Mutating an antibody Fv against ribosomal protein uL23

The target is large ribosomal subunit protein uL23, from candidate-phyla bacteria: MENKEIMLKPVISEKSYTLANASNKYVFSVDTGVNKIEIKKAVESKYKVKVLDVNTVVRPGKRTRDWKTNKSSRKSDTRKAIVTLKKGDKIDEFLNI

The starting binder is an antibody Fv: VH: QVQLQESGPGLVKPSETLSLTCTVSGFSISSSGWHWVRQAPGKGLEWLGVIYRKERTYYNTPFTSRLTISVDTSKNQFSLKLSSVTAADTAVYYCARQGKYGSLHWGQGTLVTVSS VL: EIVLTQSPDFQSVTPKEKVTITCRASQSVLRQLHWYQQKPDQSPKLLIKHASTLQSGIPSRFSGSGSGTDFTLTINSLEAEDAATYYCQQGILLPVTFGQGTKLEIK

A model of the two together, with the target as the first chain:
Amino acid sequence: MENKEIMLKPVISEKSYTLANASNKYVFSVDTGVNKIEIKKAVESKYKVKVLDVNTVVRPGKRTRDWKTNKSSRKSDTRKAIVTLKKGDKIDEFLNI
Amino acid sequence: QVQLQESGPGLVKPSETLSLTCTVSGFSISSSGWHWVRQAPGKGLEWLGVIYRKERTYYNTPFTSRLTISVDTSKNQFSLKLSSVTAADTAVYYCARQGKYGSLHWGQGTLVTVSS
Amino acid sequence: EIVLTQSPDFQSVTPKEKVTITCRASQSVLRQLHWYQQKPDQSPKLLIKHASTLQSGIPSRFSGSGSGTDFTLTINSLEAEDAATYYCQQGILLPVTFGQGTKLEIK
Repeated sequence: MENKEIMLKPVISEKSYTLANASNKYVFSVDTGVNKIEIKKAVESKYKVKVLDVNTVVRPGKRTRDWKTNKSSRKSDTRKAIVTLKKGDKIDEFLNI
Repeated sequence: QVQLQESGPGLVKPSETLSLTCTVSGFSISSSGWHWVRQAPGKGLEWLGVIYRKERTYYNTPFTSRLTISVDTSKNQFSLKLSSVTAADTAVYYCARQGKYGSLHWGQGTLVTVSS
Repeated sequence: EIVLTQSPDFQSVTPKEKVTITCRASQSVLRQLHWYQQKPDQSPKLLIKHASTLQSGIPSRFSGSGSGTDFTLTINSLEAEDAATYYCQQGILLPVTFGQGTKLEIK
């Protein structure tokens, strides 16, 4: 319903590259307030792909706060989203082709 | 096996648009990433941008307002347009194919001189 | 943006000696670091991909090592034809970035 833009931050690691190359699964970091439907739409819109499935894992907040802001407490939880694409669709930005 | 050949004018006047085409043989341009990189005389390598499938493009920050990369799949070609050129844009321009782990496979390069 | 810093900028080397060139990344690039050789008036040629994998057709005297932020290109018994400029390149993030280059000359 809401038109707000979803921040999709690619997770970069050997594990995430292996998932992309071997299983057509792409890992993103998103805020915990973003649901699976919003993640699917954002990925489909940004990369022009068809998303078959979204799995999420909540990551407990860490010390990522900026001490300059004074109001930073323990950082809120973040979510990892594992996005599975339709066969034949790829996000080449994450692949060795 | 895969071959990339840059083509276009070697001389461009200041303020005009530099236009280059890379012809790809031995590989379908519909897959992979297709890069442009330049090298000013005596200088290092400068990445300009890339185009992926579905025409997803990414440009290096200094060039976002002047650079357009496009693809013509029917001709198996991708192209560079750089507007409002100055002498600082004089360089050898390379096209490149993205390989495994983000490695690059380079074309021959073409010198473009910006001069009156 | 990931900055790659090579060392040395320039080296004059006697044939048959071992040459070591380093590349340091400003943040981890995992193993997504590649090495290129560029001879005068030629395009760069891929030597080593993925930190240590020798590209087909490249002589075995070339080798690469490292992961994370610190990488090394080694030429084990330099030959005259190895006089060139060498670049490292990270392939993990856009924008693609290159080291400033290392020029090797023969004494």

The site has two parts. In one, the target's acidic Asp92 and Glu93 lie in a loop near helix residues Tyr47 and Lys48, and face CDR-H2. In the other, target Ile12 and Tyr17 offer a nonpolar surface to CDR-L1 and CDR-L3. CDR-H3 reaches target Asn96, near the C-terminus.

Binder residues are labelled VH or VL, and all others belong to the target. Numbering is sequential along each chain. Nothing here is measured in a lab: the structures are predicted, and each outcome is a model's judgment of the interface. Every round starts from the best design so far, the incumbent, and its mutations are kept only if the variant displaces it.

Round 1 tries VH Arg53→Gln + VH Tyr58→Glu. By the model, the variant is about as likely to bind as the incumbent. VH Gln53 gives up a salt bridge with Asp92. VH Glu58 forms one with Lys46, but puts a negative charge beside Glu93, where the tyrosine had a hydrogen bond. The new pairing may offset the losses.

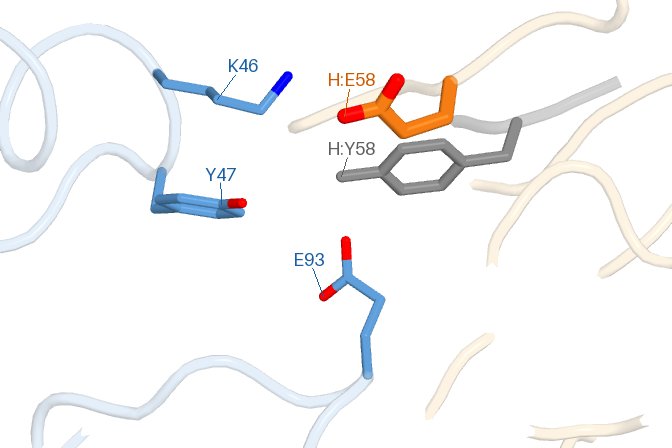
VH Tyr58→Glu, with the old side chain gray, the new one orange, and target Lys46, Tyr47 and Glu93 blue. Dashes in these pictures mark polar contacts in a single prediction; the description keeps to bonds found in a majority of the models.

Round 2 makes VH Arg53→Tyr + VH Gly99→Arg + VL Arg31→Lys, and the modelled chance of binding hardly moves. In a shifted pose, VH Tyr53 trades the Asp92 salt bridge for a hydrogen bond to Asp89 and packing against Asp89 and Lys90, plausibly an even exchange. The other new side chains make little or no contact.

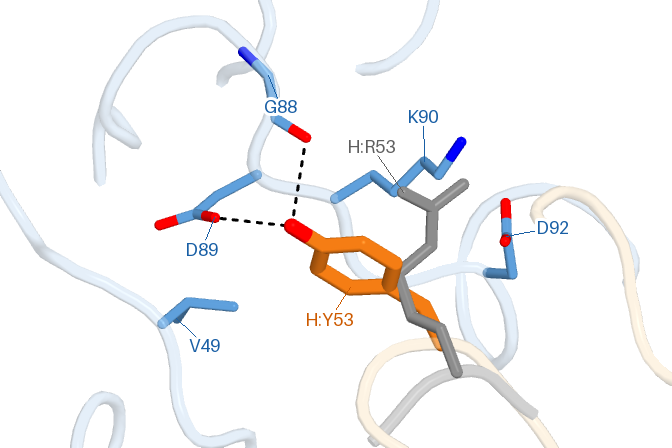
VH Arg53→Tyr beside target Asp89, Lys90 and Asp92.

Round 3 pairs VH Ser31→Phe + VH Tyr52→Asp. The model finds binding far less likely and cannot place the variant reliably. VH Tyr52 lies against Asp92 and Glu93, so an aspartate there may be repelled, though the added bulk of VH Phe31 could also matter.

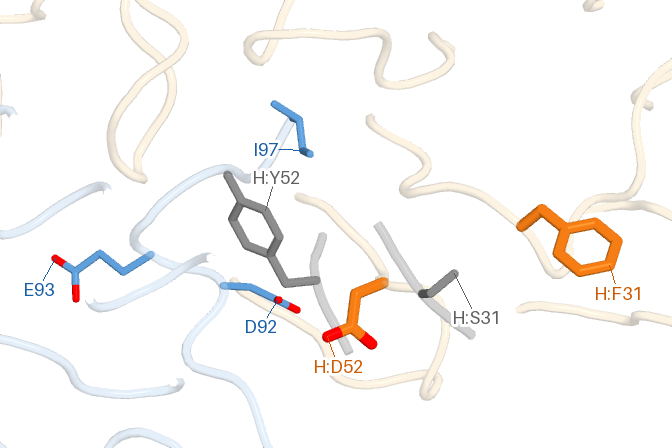
VH Tyr52→Asp + VH Ser31→Phe with target Asp92, Glu93 and Ile97.

In round 4, VH Ser32→Leu + VL Leu30→Arg + VL Ile92→Phe makes binding much less likely in the model, and no clear pose emerges. VL Leu30 and VL Ile92 both cover Ile12 and Tyr17 in the incumbent. A charge and a large ring may fit that nonpolar patch poorly.

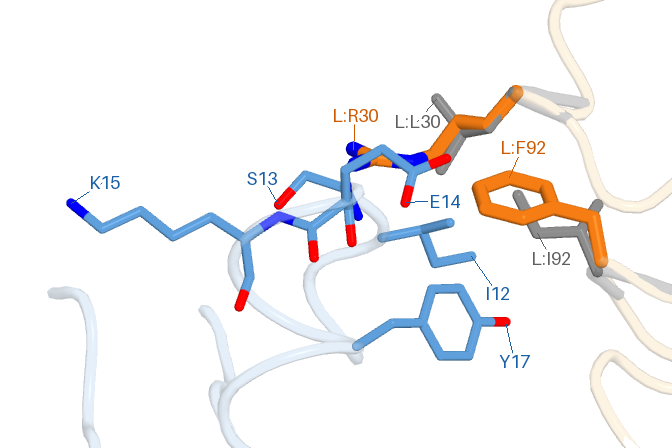
VL Leu30→Arg + VL Ile92→Phe, laid onto the earlier pose, with target Ile12, Ser13 and Tyr17.

Round 5 brings VH Ser32→Thr + VH Arg56→Lys, with essentially no change in the predicted likelihood of binding. The lysine keeps the arginine's hydrogen bond to the Tyr47 backbone and its Asp92 salt bridge, though not the one to Glu93. VH Arg53 loses Asp92, while CDR-L3 gains contacts with Glu93 and Leu95. Another positive residue seems tolerable in this setting.

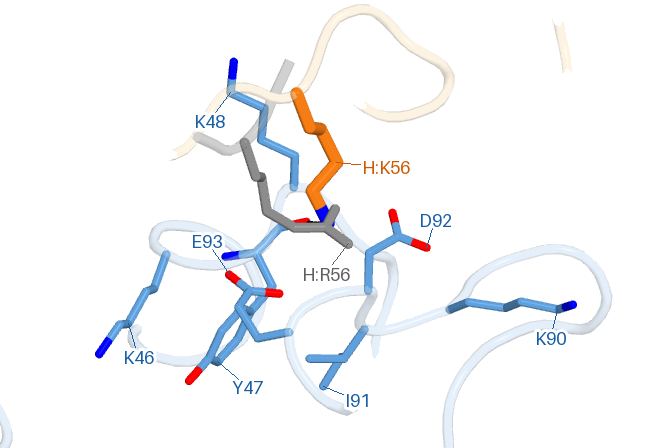
VH Arg56→Lys among target Tyr47, Asp92 and Glu93.

Round 6 tests VH Tyr58→Asn + VH Arg97→Val + VL Leu30→Ile. This variant is less likely to bind, by the model. It removes a ring that rests on Glu93 and changes the branching of a side chain against Ile12 and Tyr17, but its pose is too uncertain to show which mutation matters.

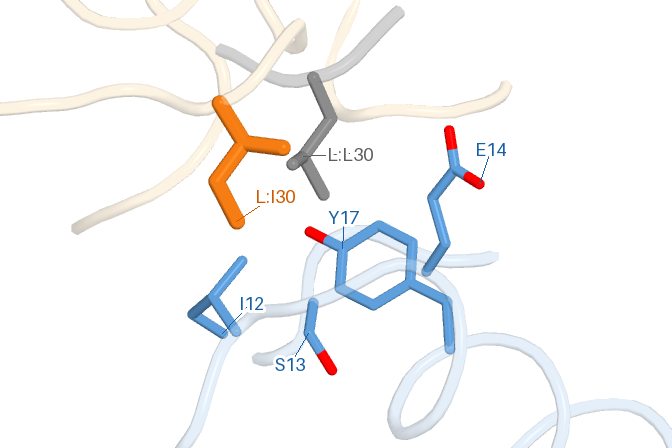
VL Leu30→Ile near target Ile12, Ser13 and Tyr17.

Round 7 combines VH Arg56→Tyr + VH Lys100→Leu + VL Leu30→Tyr, which the model rates far less likely to bind. No dependable structure results. Losing the VH Arg56 salt bridges to Asp92 and Glu93 is a plausible cause, although the side chains touching Asn96 and the Ile12 patch change too.

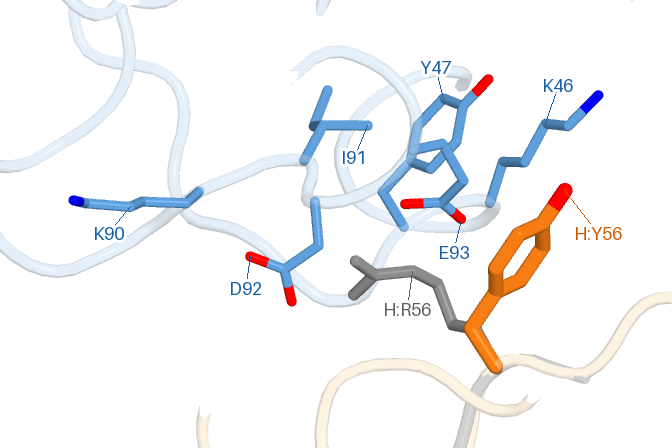
VH Arg56→Tyr, laid onto the earlier pose, with target Tyr47, Asp92 and Glu93.

Round 8 introduces VH Arg56→Phe + VH Gly99→Thr + VL Leu93→Val. Binding is predicted to be far less likely, and the pose is unresolved. Again an uncharged ring replaces the arginine, suggesting that the acidic pair needs a positive partner here. Shortening VL Leu93, which touches Ile12, may contribute.

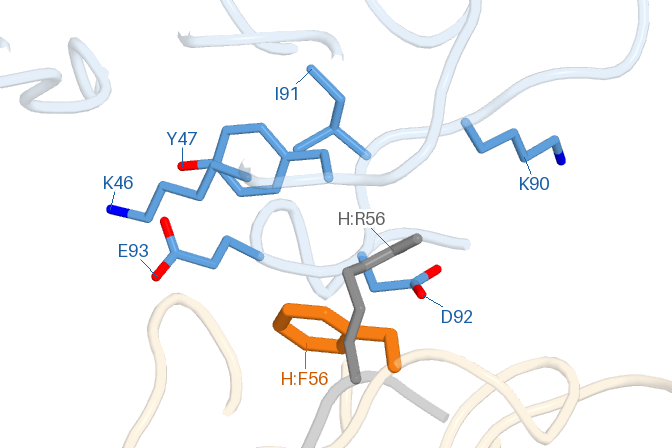
VH Arg56→Phe with target Tyr47, Asp92 and Glu93.

Round 9 tries VH Tyr52→Val + VL Ser28→Val. By the model, this design is more likely to bind, and it becomes the incumbent. VH Val52 still meets Asp92 but leaves Glu93, and VL Val28 only grazes Ile12. The pose shifts: VH Tyr58 now hydrogen-bonds to Asp92, and VH Arg56 takes over the Lys48 backbone from VH Lys54. The smaller side chain may let CDR-H2 settle differently, but neither mutation is tested alone.

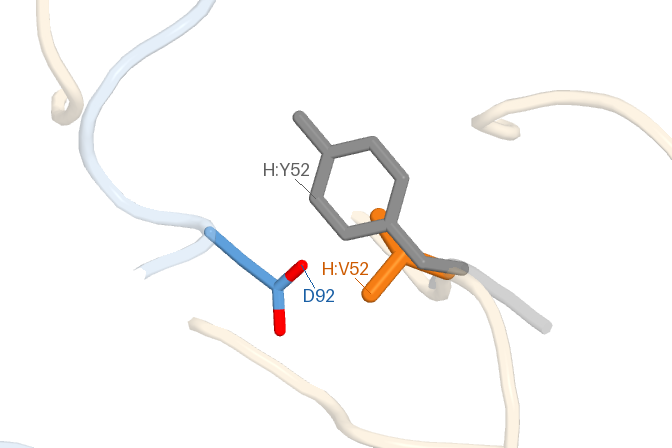
VH Tyr52→Val at target Asp92, with the old binder laid onto the new pose.

Round 10 makes VL Leu93→Phe + VL Leu94→Gly, lowering the modelled likelihood of binding. The phenylalanine keeps contact with Ile12 but loses Phe94. The glycine gives up packing against Glu93 and Leu95 and a backbone hydrogen bond to Glu93, and the pose moves. With no side chain and a more flexible backbone, glycine may loosen CDR-L3.

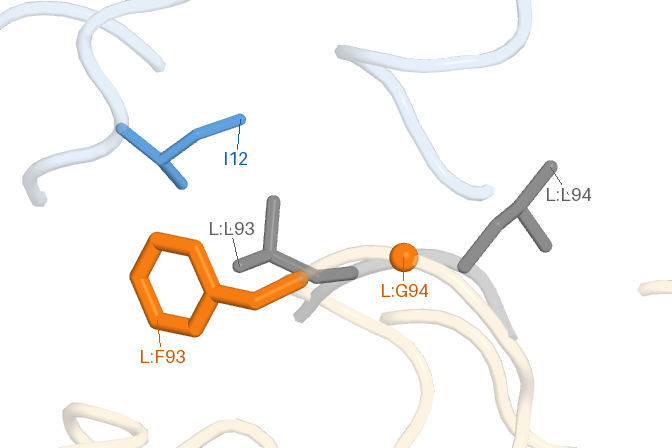
VL Leu93→Phe + VL Leu94→Gly near target Ile12, with the old binder laid onto the new pose.

Round 11 tests VH Ile29→Leu + VH Tyr58→Leu + VL Arg31→Lys. The model judges binding more likely, so all three are carried forward. Only VH Leu58 makes steady contact, staying against Glu93 while dropping the tyrosine's hydrogen bond to Asp92. VH Arg56 gains salt bridges to both acids, perhaps because the ring's removal gives it access, and VL Leu30 reaches Glu14. The other two mutations could act indirectly.

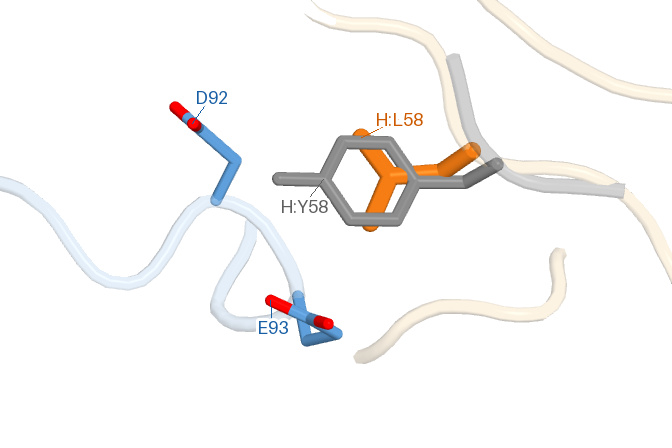
VH Tyr58→Leu beside target Asp92 and Glu93.

In round 12, VH Leu58→Asn + VL Leu30→Tyr + VL Leu94→Glu leaves the design far less likely to bind, by the model, with no trustworthy placement. All three leucines pack against the target in the incumbent. Their replacements are more polar or bulkier, and VL Glu94 may also be repelled by Glu93.

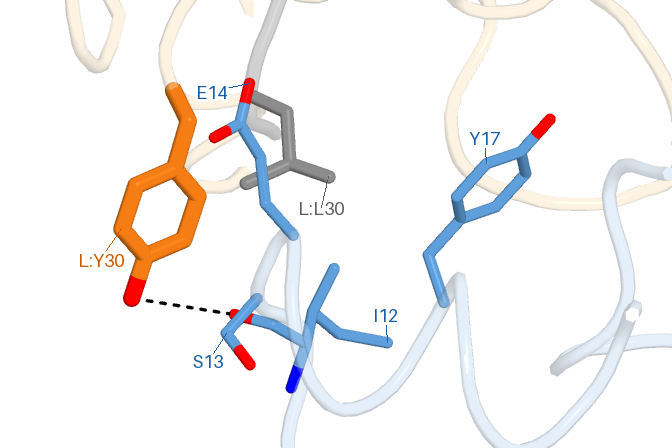
VL Leu30→Tyr with target Ile12, Glu14 and Tyr17.

Round 13 changes CDR-H3 with VH Gln98→Tyr + VH Tyr101→Arg + VH Ser103→Thr. Predicted binding becomes more likely, and this variant takes over as incumbent. Where the glutamine only brushed Leu95, VH Tyr98 packs against Asn96 and hydrogen-bonds to it. VH Arg101 bonds to Asn96 backbone to backbone, a contact that does not use its charge, and VH Thr103 makes no steady contact. VH Lys54 also gains the Lys48 backbone and an Asp89 salt bridge, so the benefit may be spread over both loops.

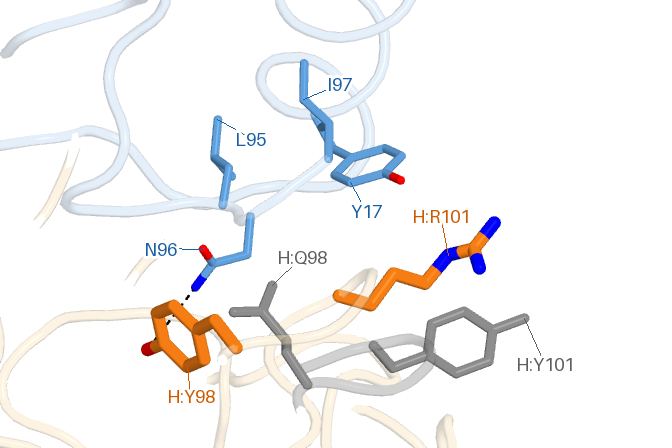
VH Tyr101→Arg + VH Gln98→Tyr with target Leu95, Asn96 and Ile97.

Round 14 pairs VH Leu29→Ile + VH Val52→Ala, and the model makes binding far less likely. The alanine still touches Asp92, and VH position 29 stays out of contact, so the direct contacts do not explain the drop. Elsewhere, the hydrogen bonds from VH Lys54 to Lys48 and VH Arg101 to Asn96 disappear, hinting at altered loop support.

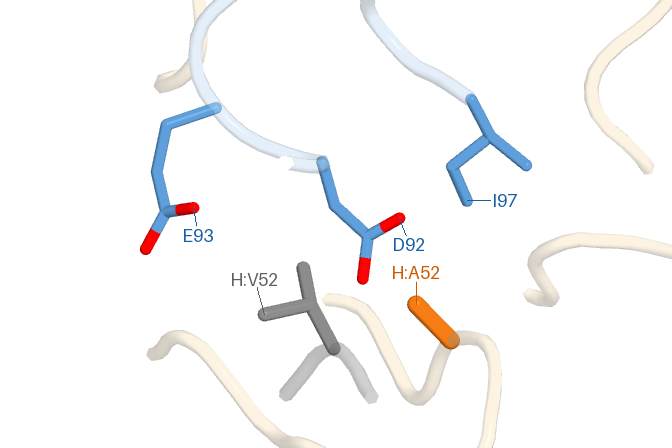
VH Val52→Ala near target Asp92, Glu93 and Ile97.

Round 15 brings VH Val52→Tyr + VH Tyr98→Glu + VH Arg101→Asp. The variant is about equally likely to bind, by the model. The tyrosine keeps contact with Asp92, and CDR-H3 loses its bonds to Asn96. Packing returns between VH Leu58 and Glu93, VL Ile92 and Tyr17, and VL Leu94 and Leu95, which may compensate. None of the three replaced residues appears indispensable.

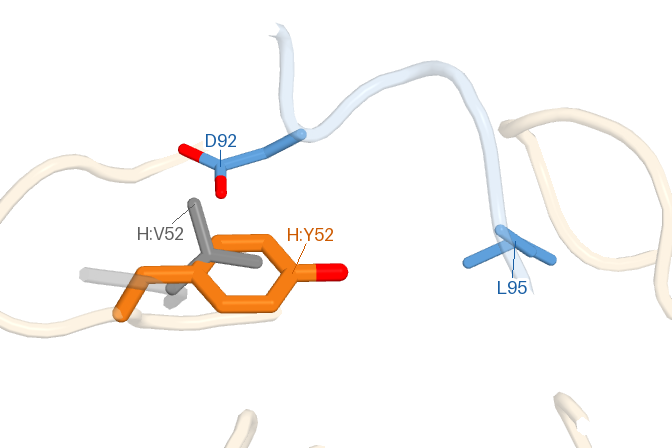
VH Val52→Tyr with target Asp92 and Leu95, the old binder laid onto the new pose.

Round 16 introduces VH Arg53→Lys + VH Tyr98→Asp + VL Ile92→Val. The modelled chance of binding falls sharply. VH Asp98 still holds Asn96, and VL Val92 keeps Ile12 and the Leu95 backbone while adding Tyr17. In the shifted pose, however, VH Lys53 loses Asp92 and VH Lys54 loses its bonds to Lys48 and Asp89. Since replacing VH Arg53 is tolerated in rounds 1 and 2, the wider disturbance of CDR-H2 may be what matters.

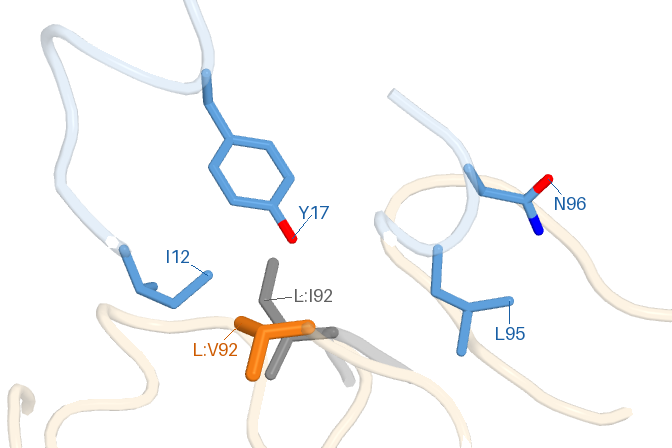
VL Ile92→Val among target Ile12, Tyr17 and Leu95.

Round 17 combines VH Val52→Arg + VH Arg56→Lys + VL Ile92→Leu. The model considers binding much less likely and settles on no convincing pose. The lysine is tolerated in round 5, so suspicion falls more on the long arginine beside Asp92, the reshaped side chain against Ile12 and Leu95, or the combination.

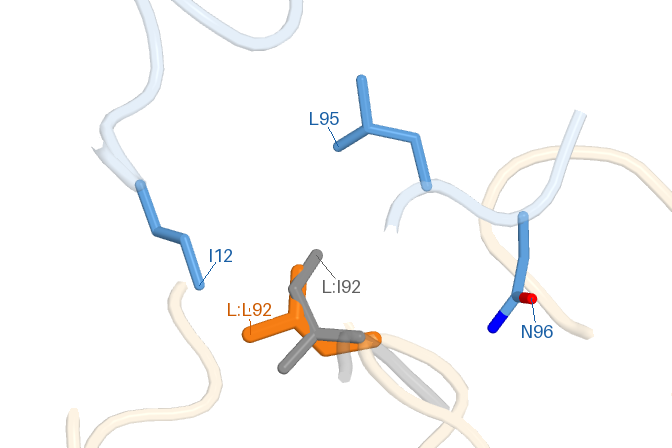
VL Ile92→Leu with target Ile12, Leu95 and Asn96.

Round 18 tries VH Val52→Arg + VH Arg101→Ala, which is less likely to bind by the model. VH Arg52 forms salt bridges with Asp92 and Glu93, yet VH Ala101 loses the Asn96 backbone bond, VH Lys54 its Asp89 bridge, and VH Arg56 its bond to Tyr47. The added charge pairs apparently do not repay those losses.

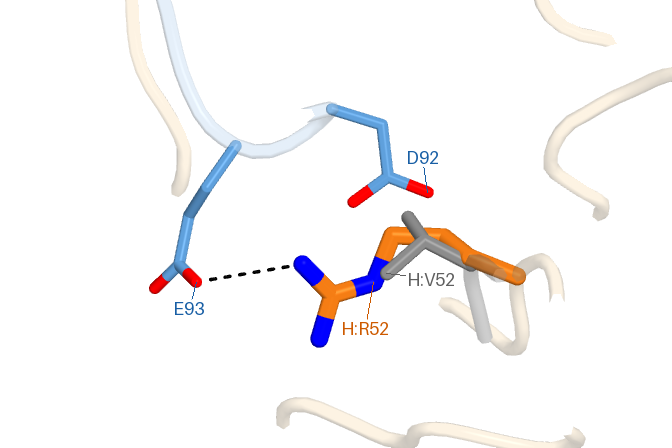
VH Val52→Arg beside target Asp92 and Glu93.

The best design overall is the one from round 13: VH: QVQLQESGPGLVKPSETLSLTCTVSGFSLSSSGWHWVRQAPGKGLEWLGVIVRKERTLYNTPFTSRLTISVDTSKNQFSLKLSSVTAADTAVYYCARYGKRGTLHWGQGTLVTVSS VL: EIVLTQSPDFQSVTPKEKVTITCRASQVVLKQLHWYQQKPDQSPKLLIKHASTLQSGIPSRFSGSGSGTDFTLTINSLEAEDAATYYCQQGILLPVTFGQGTKLEIK

It carries VH Ile29→Leu + VH Tyr52→Val + VH Tyr58→Leu + VH Gln98→Tyr + VH Tyr101→Arg + VH Ser103→Thr + VL Ser28→Val + VL Arg31→Lys. By the model, it is far more likely to bind than the starting Fv, though confidence in its interface is only moderate.

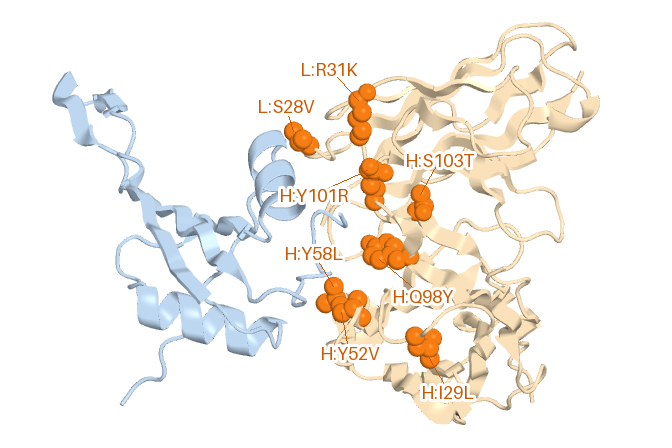
The final complex, with the target pale blue, the binder pale orange, and side chains that differ from the start as orange spheres.

The predictions favor a binder that holds both parts of the site. Positive side chains at VH 53, 54 and 56 meet target Asp89, Asp92 and Glu93 and the backbone of Tyr47 and Lys48, with the best case for charge at VH 56. Aliphatic side chains at VL 30, 92, 93 and 94 cover the Ile12 patch and the stretch from Glu93 to Leu95, where CDR-L3 adds backbone hydrogen bonds. Valine or tyrosine suits VH 52, leucine suits VH 58, and CDR-H3 bonds to Asn96 look useful but replaceable.

The predictions disfavor aromatic rings at VH 56, a charge or alanine at VH 52, glycine or glutamate at VL 94, and even conservative replacements of VL Leu30, VL Ile92 and VL Leu93. Because every mutation is tried alongside others, each of these preferences remains an inference.